# Mutating an antibody Fv against an XRE-family regulator

The target was a Bacillaceae transcriptional regulator with an XRE-family HTH domain.

Target sequence: MTMMVPSNLQRLRLAHNVTRLSMAKSLGITPQAYGNYENGRRQPNLTVLCKLADQFNVTLDELVGRTLQTRTSPSKGHFLHTGQLNENDVSKVSDFIDTLHRQSHYVDQNAVSS

Starting heavy chain (HC) and light chain (LC), each numbered sequentially: VH: EVQLQQSGPELVKPGASVKMSCKASGYTFTDNFIHWVKQKPGQGLEWIGYIDTDDGDTKYNEKFKGKATLTSDKSSSTAYMELSSLTSEDSAVYYCARFDSSAYWGQGTLVTVSA VL: DIVMTQSPATLSVTPGDRVSLSCRASQSVSNYLHWYRQKSHESPRLLIKYANQLLSGIPSRFSGSGSGSDFTLSINSVEPEDVGVYYCQNKFSSPMTFGSGTKLEIK

A model of the two together, with the target as the first chain:
């Protein structure tokens, strides 16, 4: 795996159309120090990487250029974010999804007529 | 509020040059690039390039290298574009814009190249 | 350069119609795709950023979908004020490129 932080930082900054000065201000460092991250002369530590990922609203994997090897392909289904719900409420949501799936328009994907 | 105020319309002769301005207000001028976009009458939008308003670095669409020159002045919060060797193909509205997570456009500068 | 192809070139509709405008990139732009509307004699106005994020003040009948190279702007029920030319914009890489536009007009 090849780490892509310098090029990804430059790409993300340019995509957000902000100056190196603006990036340096947000990190509390000098523009020269920020420039060294983009030209590869310094590697950001984990704390700086997290700040950069947060600022660009990307994952650390996106920032460093890491692509996970997929063990299974994601299904074409939909995913719900339940992280702020307690376990009882997650169960209620799951039960409701099950109830909807038992309704007629989701039940028969192999209808005989064509 | 963020505003980009562009200079007024220009009527110029073929072969001349024109320099237009884009004055920014409502934000720190040196935090964001200023982009320039061309639109010929009744046609689409064509990106010309940007200027980094802090260090003066520029990037141009290859089509406009040698045609457009981008500069800026931090002290007046103003970006400039100069178009050289004007022809009728240069008659257009020229926008400046700030493209961050949103978009802020100037009102446009009409350039008419007429003999 | 990433070429942005929009279709159809012109779309004539009746108020209340649901419409979909297509934008295709010649290579992936991830979700770095913005949609603008330009009314006659005005600057473009950003409607949707990052493929599907509706800007504040834009009516909820507008929505965006897609990622990578295929994107759609949808208007659930067209109103007369929606006339104009709609452009998609590649913000993924330089040079920034715009689609050729879809003109939306009322019959």
């Amino acid at each position: 795996m090849t780490m892509m932080v310098p090029s990804n930082l430059q790409r993300l900054r340019l995509a957000h159309n902000v100056t190196r000065l603006s990036m340096a201000k947000s990190l509390g460092i000098t523009p020269q120090a920020y420039g060294n991250y983009e030209n590869g002369r310094r590697q950001p530590n984990l704390t700086v990487l997290c700040k950069l990922a947060d600022q660009f609203n990307v994952t650390l994997d996106e920032l460093v250029g890491r692509t996970l090897q997929t063990r299974t392909s994601p299904s074409k289904g939909h995913f719900l974010h339940t992280g702020q719900l307690n376990e009882n409420d997650v169960s209620k949501v799951s039960d409701f999804i099950d109830t909807l799936h038992r309704q007629s328009h989701y039940v028969d994907q192999n209808a005989v007529s064509s | 509020e963020v505003q980009l105020q562009q200079s007024g319309p220009e009527l110029v002769k073929p072969g001349a040059s024109v320099k237009m301005s884009c004055k920014a207000s409502g934000y720190t001028f040196t935090d964001n690039f200023i982009h320039w976009v061309k639109q010929k009458p009744g046609q689409g939008l064509e990106w010309i390039g940007y200027i980094d308003t802090d260090d003066g670095d520029t990037k141009y669409n290859e089509k406009f290298k040698g045609k457009a020159t981008l500069t800026s002045d931090k002290s007046s919060s103003t970006a400039y574009m100069e178009l050289s060797s004007l022809t009728s193909e240069d008659s257009a509205v020229y926008y400046c814009a700030r493209f961050d997570s949103s978009a802020y456009w100037g009102q446009g500068t009409l350039v008419t190249v007429s003999a | 350069d990433i070429v942005m192809t929009q279709s159809p070139a012109t779309l004539s509709v009746t108020p209340g119609d649901r419409v979909s405008l297509s934008c295709r990139a010649s290579q992936s732009v991830s979700n770095y795709l913005h949609w603008y509307r330009q009314k006659s004699h005005e600057s473009p106005r950003l409607l949707i950023k990052y493929a599907n994020q509706l800007l504040s003040g834009i009516p909820s009948r507008f929505s965006g979908s897609g990622s990578g190279s295929d994107f759609t702007l949808s208007i659930n029920s067209v109103e007369p004020e929606d006339v104009g030319v709609y452009y998609c914009q590649n913000k993924f890489s330089s040079p920034m490129t715009f689609g050729s536009g879809t003109k939306l007009e009322i019959k």

All structures and binding outcomes here were computed predictions, with no experimental measurements behind them.

## 1. HC D55T

We began in CDR-H2 with HC D55T, which left predicted binding unchanged. The aspartate had formed a salt bridge with target R20, whereas threonine only grazed it, and HC D52 stopped packing against target T19. That salt bridge apparently mattered little in this setting. The starting sequence remained the best design so far.

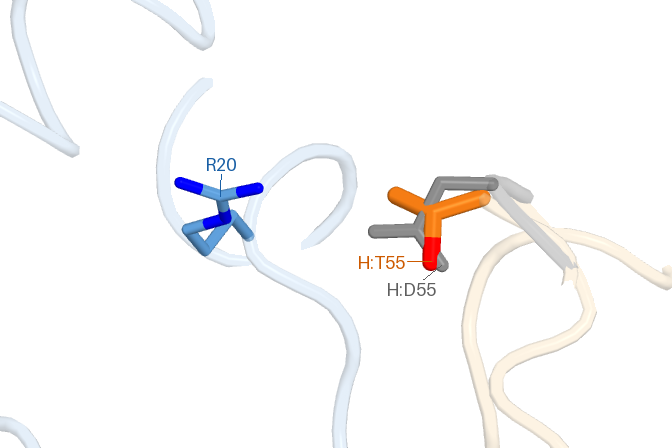
HC D55T beside target R20, with the old binder overlaid on the new pose, the old side chain in gray, the new one in orange and the target residue in blue. The close-ups each come from a single predicted structure, whose polar contacts are dashed; the text follows the consensus of the predictions, so the two can differ.

## 2. HC D55W

At the same position, HC D55W ranked far worse and was dropped. Tryptophan packed against target R20 in place of the salt bridge, and HC D52 again lost target T19. Threonine had given up the same contacts without penalty, so the bulk of the ring was the likelier problem.

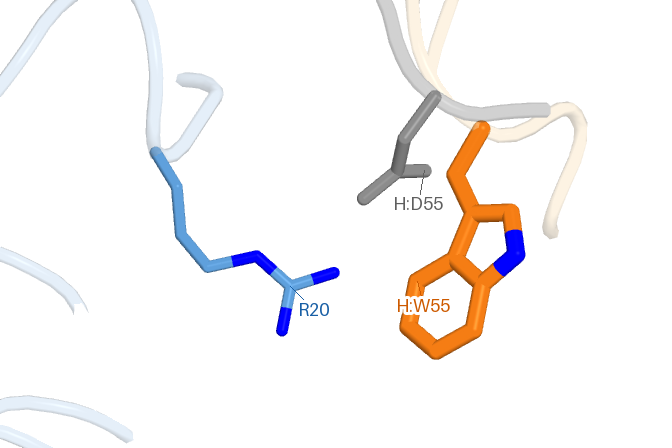
HC D55W beside target R20.

## 3. LC Y32W

Over in CDR-L1, LC Y32W was predicted to be neutral and was not kept. Tyrosine had rested against target L12 and A15; tryptophan covered A15 and H16 of the same helix, while LC F92 lost its packing on target R11. The larger ring seemed to trade one patch of surface for another.

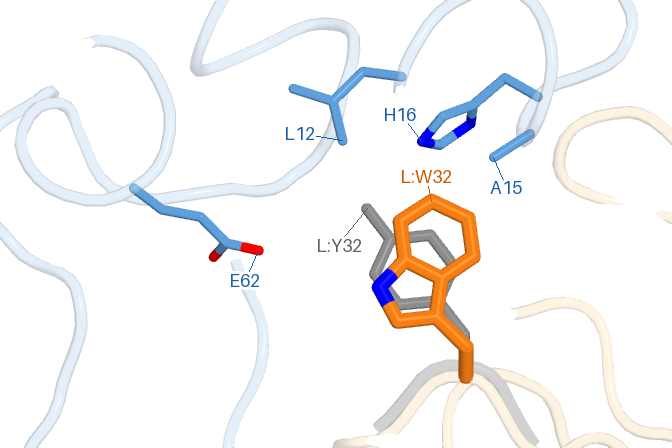
LC Y32W with target L12, A15, H16 and E62, the old binder overlaid on the new pose.

## 4. HC D52E

With HC D52E, in CDR-H2, predicted binding was stronger. Aspartate had packed against target T19, but glutamate formed salt bridges with target R13 and R20. Nearby, HC D54 gained hydrogen bonds to the backbone of target R20 and L21. The charge had not changed, so the benefit probably came from the reach of the extra methylene. This became the best design so far.

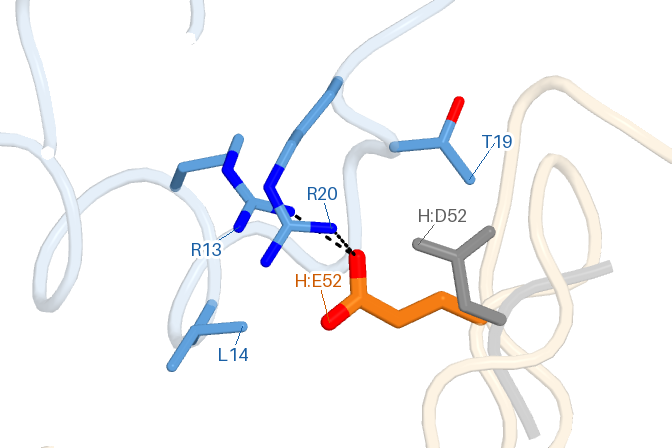
HC D52E among target R13, L14, T19 and R20.

## 5. LC K91D

The CDR-L3 mutation LC K91D sharply reduced predicted binding and was discarded. Lysine had only brushed target A15, yet with aspartate the binder could no longer be placed reliably on the target. So faint a contact did not explain the loss, though reversing the charge may have disturbed the antibody's own loops.

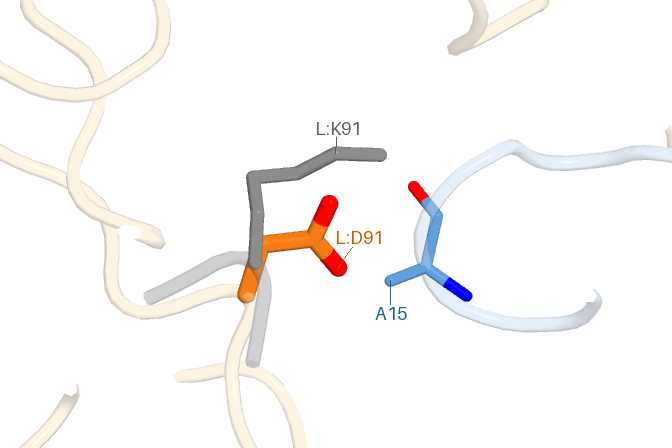
LC K91D near target A15, with the variant overlaid on the earlier design's pose.

## 6. HC D57W

HC D57W, in CDR-H2, was predicted to be deleterious and was set aside. A salt bridge with target R20 gave way to packing, and the binder shifted. HC Y50 gained contact with target L14, and HC E52 with target T19 and the R20 backbone, but HC T30 and D31 lost their backbone hydrogen bonds to target T19. The new contacts apparently did not make up for the lost salt bridge and the loosened CDR-H1.

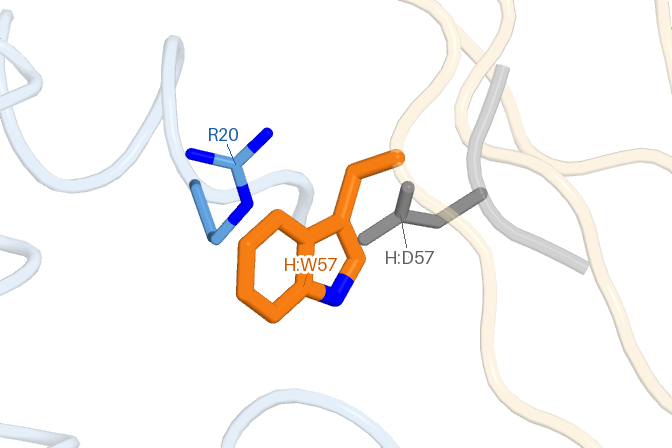
HC D57W beside target R20.

## 7. HC E52R

Predicted affinity was far lower with HC E52R, so glutamate stayed. Glutamate had paired with target R13 and R20, whereas the arginine variant had no dependable binding pose. A long, positive side chain facing those arginines would plausibly bring both repulsion and crowding.

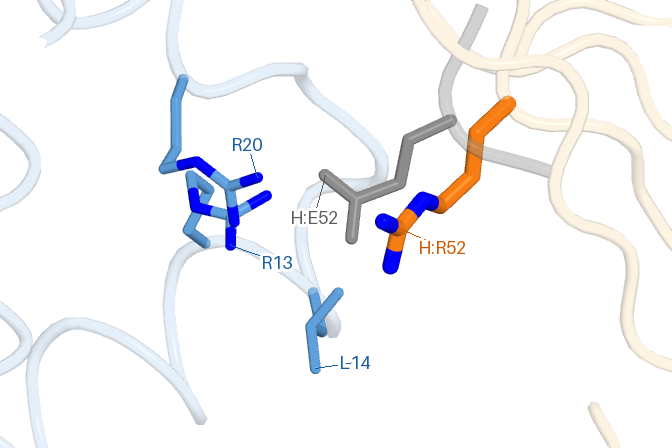
HC E52R with target R13, L14 and R20.

## 8. HC E52W

HC E52W ranked far worse than the best design so far and was rejected. It removed the carboxylate that had bridged target R13 and R20, and the modelled complex was too uncertain to assign new contacts. A broad, rigid ring was probably a poor fit for this polar site.

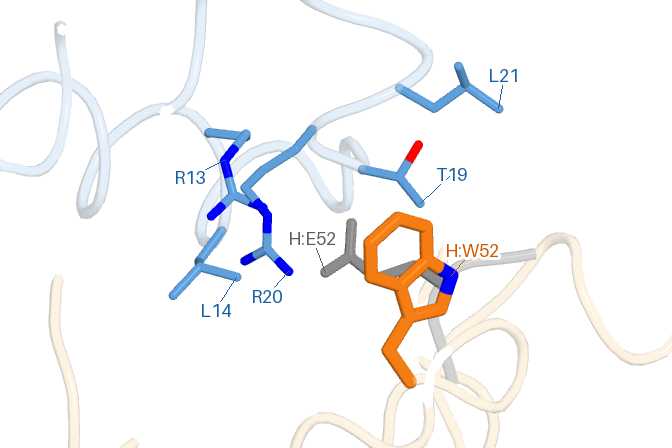
HC E52W with target R13, L14, T19, R20 and L21.

## 9. HC D55E

HC D55E made no clear difference to predicted binding and was not adopted. Aspartate's salt bridge with target R20 dwindled to a marginal contact, although the negative charge remained nearby. Notice that the same lengthening had helped at HC position 52: extra reach seemed useful only where it brought a partner into range.

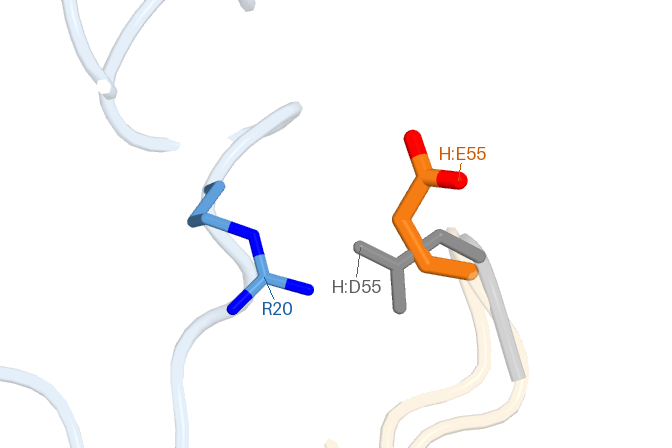
HC D55E beside target R20.

## 10. HC D55S

With HC D55S, predicted binding was weaker, and aspartate was retained. Serine lost the salt bridge and hardly reached target R20. Yet threonine and glutamate had also lost that bridge and been tolerated, so the contacts alone did not explain this result. Perhaps serine offered neither glutamate's charge nor threonine's branched shape, although threonine had been tried before HC D52E was in place.

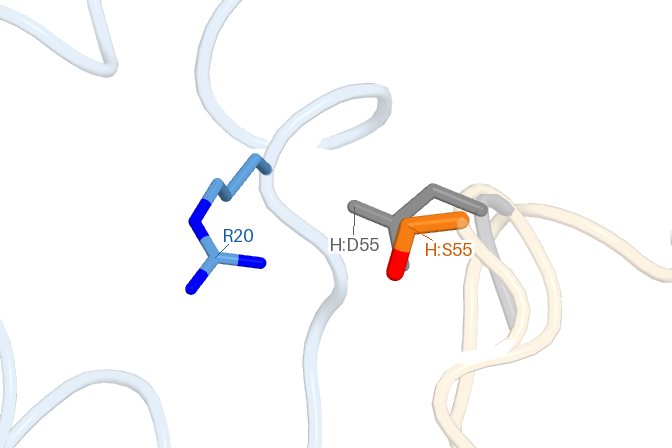
HC D55S beside target R20.

## 11. LC Y32K

LC Y32K ranked about the same as the best design so far and was not carried forward. By now, tyrosine had been packing against target L12, A15 and H16 and hydrogen bonding to H16; lysine made no lasting contact. LC Y50 also lost its packing on target H16, while LC M96 gained some on target A15. Either that gain compensated, or this part of the interface contributed little.

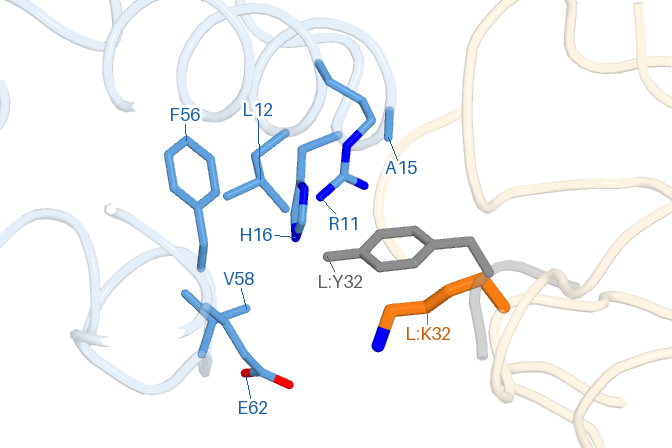
LC Y32K with target residues including R11, L12, A15, H16 and E62.

## 12. HC E52Q

HC E52Q improved predicted binding and became the best design so far. The salt bridges with target R13 and R20 were replaced by a hydrogen bond to R13. Why would that help? The contacts did not settle it, but glutamine has glutamate's length, and a neutral amide costs less to remove from water. It may also have eased repulsion in a loop already carrying HC D54, D55 and D57.

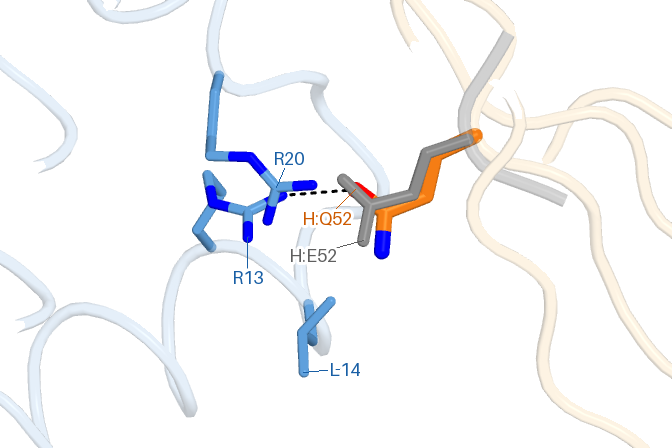
HC E52Q with target R13, L14 and R20.

## 13. HC F33L

In CDR-H1, HC F33L was predicted to be beneficial, and it joined HC Q52 in the best design so far. Phenylalanine had packed against target L14, N17, V18 and T19. Leucine gave up L14 but kept the rest, preserved the backbone-to-backbone hydrogen bond with target N17, and made a further bond from its backbone to that residue.

Around it, HC Y50 took over target L14, LC Y32 packed against target L12, and LC K91 hydrogen bonded to the backbone of target A15, while HC F99 lost its backbone bond to target N17. The smaller side chain may have let both chains settle more closely.

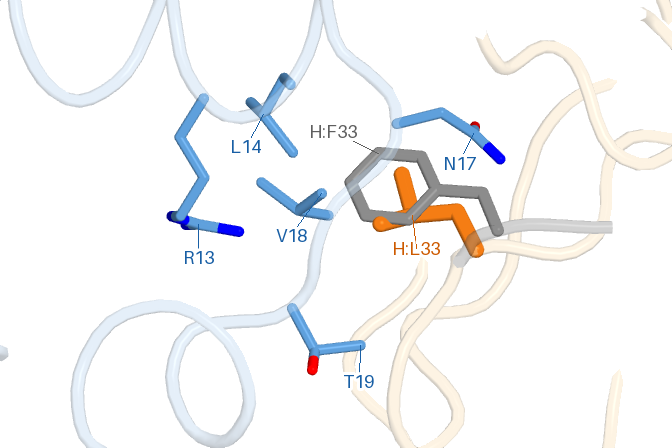
HC F33L among target R13, L14, N17, V18 and T19.

## 14. HC T30V

Predicted affinity was essentially unchanged by HC T30V, also in CDR-H1, and threonine stayed. Valine kept the hydrogen bond to target T19 and added packing against target L21. That bond came from the binder's backbone, which probably explained why the hydroxyl was dispensable.

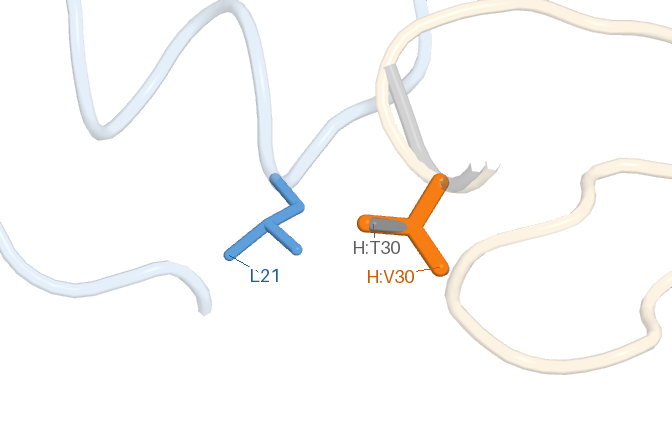
HC T30V beside target L21.

## 15. HC F99L

HC F99L, in CDR-H3, was predicted to be neutral and was not kept. Both side chains only skimmed target A15 and N17. LC Y32 and Y50 lost their packing against target H16, again suggesting that those contacts carried little weight.

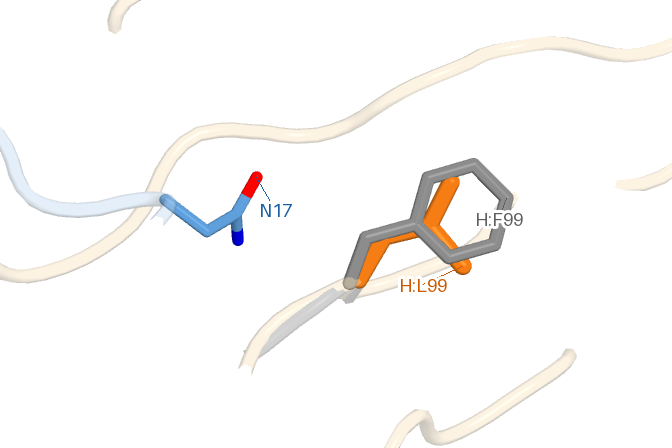
HC F99L beside target N17.

## What the predictions favored

The best design overall had this sequence: VH: EVQLQQSGPELVKPGASVKMSCKASGYTFTDNLIHWVKQKPGQGLEWIGYIQTDDGDTKYNEKFKGKATLTSDKSSSTAYMELSSLTSEDSAVYYCARFDSSAYWGQGTLVTVSA VL: DIVMTQSPATLSVTPGDRVSLSCRASQSVSNYLHWYRQKSHESPRLLIKYANQLLSGIPSRFSGSGSGSDFTLSINSVEPEDVGVYYCQNKFSSPMTFGSGTKLEIK

It carried HC D52Q, reached by way of glutamate, and HC F33L, and it ranked far better than the start, with a confidently predicted interface.

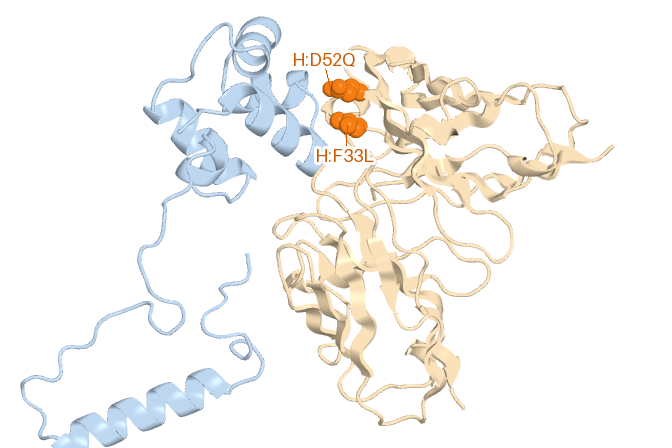
The whole final complex, with the target in pale blue, the binder in pale orange and the side chains of HC D52Q and F33L as orange spheres.

The predictions favored a binder that held the target's N17–T19 loop through CDR-H1, using backbone hydrogen bonds from HC T30, D31 and L33, supported by HC N32 and H35 and a salt bridge from HC D31 to target K25. At HC position 33, a medium-sized hydrophobic leucine was preferred to phenylalanine. Facing target R13 and R20, HC position 52 did best with a polar side chain of moderate reach, glutamine ahead of glutamate and glutamate ahead of aspartate. Aspartates at HC positions 55 and 57 paired with target R20, although position 55 tolerated some alternatives.

LC position 32 and HC positions 30 and 99 accepted the mutations tried without gain. The changes to avoid, by these predictions, were tryptophan at HC positions 52, 55 or 57, arginine at HC position 52, serine at HC position 55, and aspartate in place of LC K91.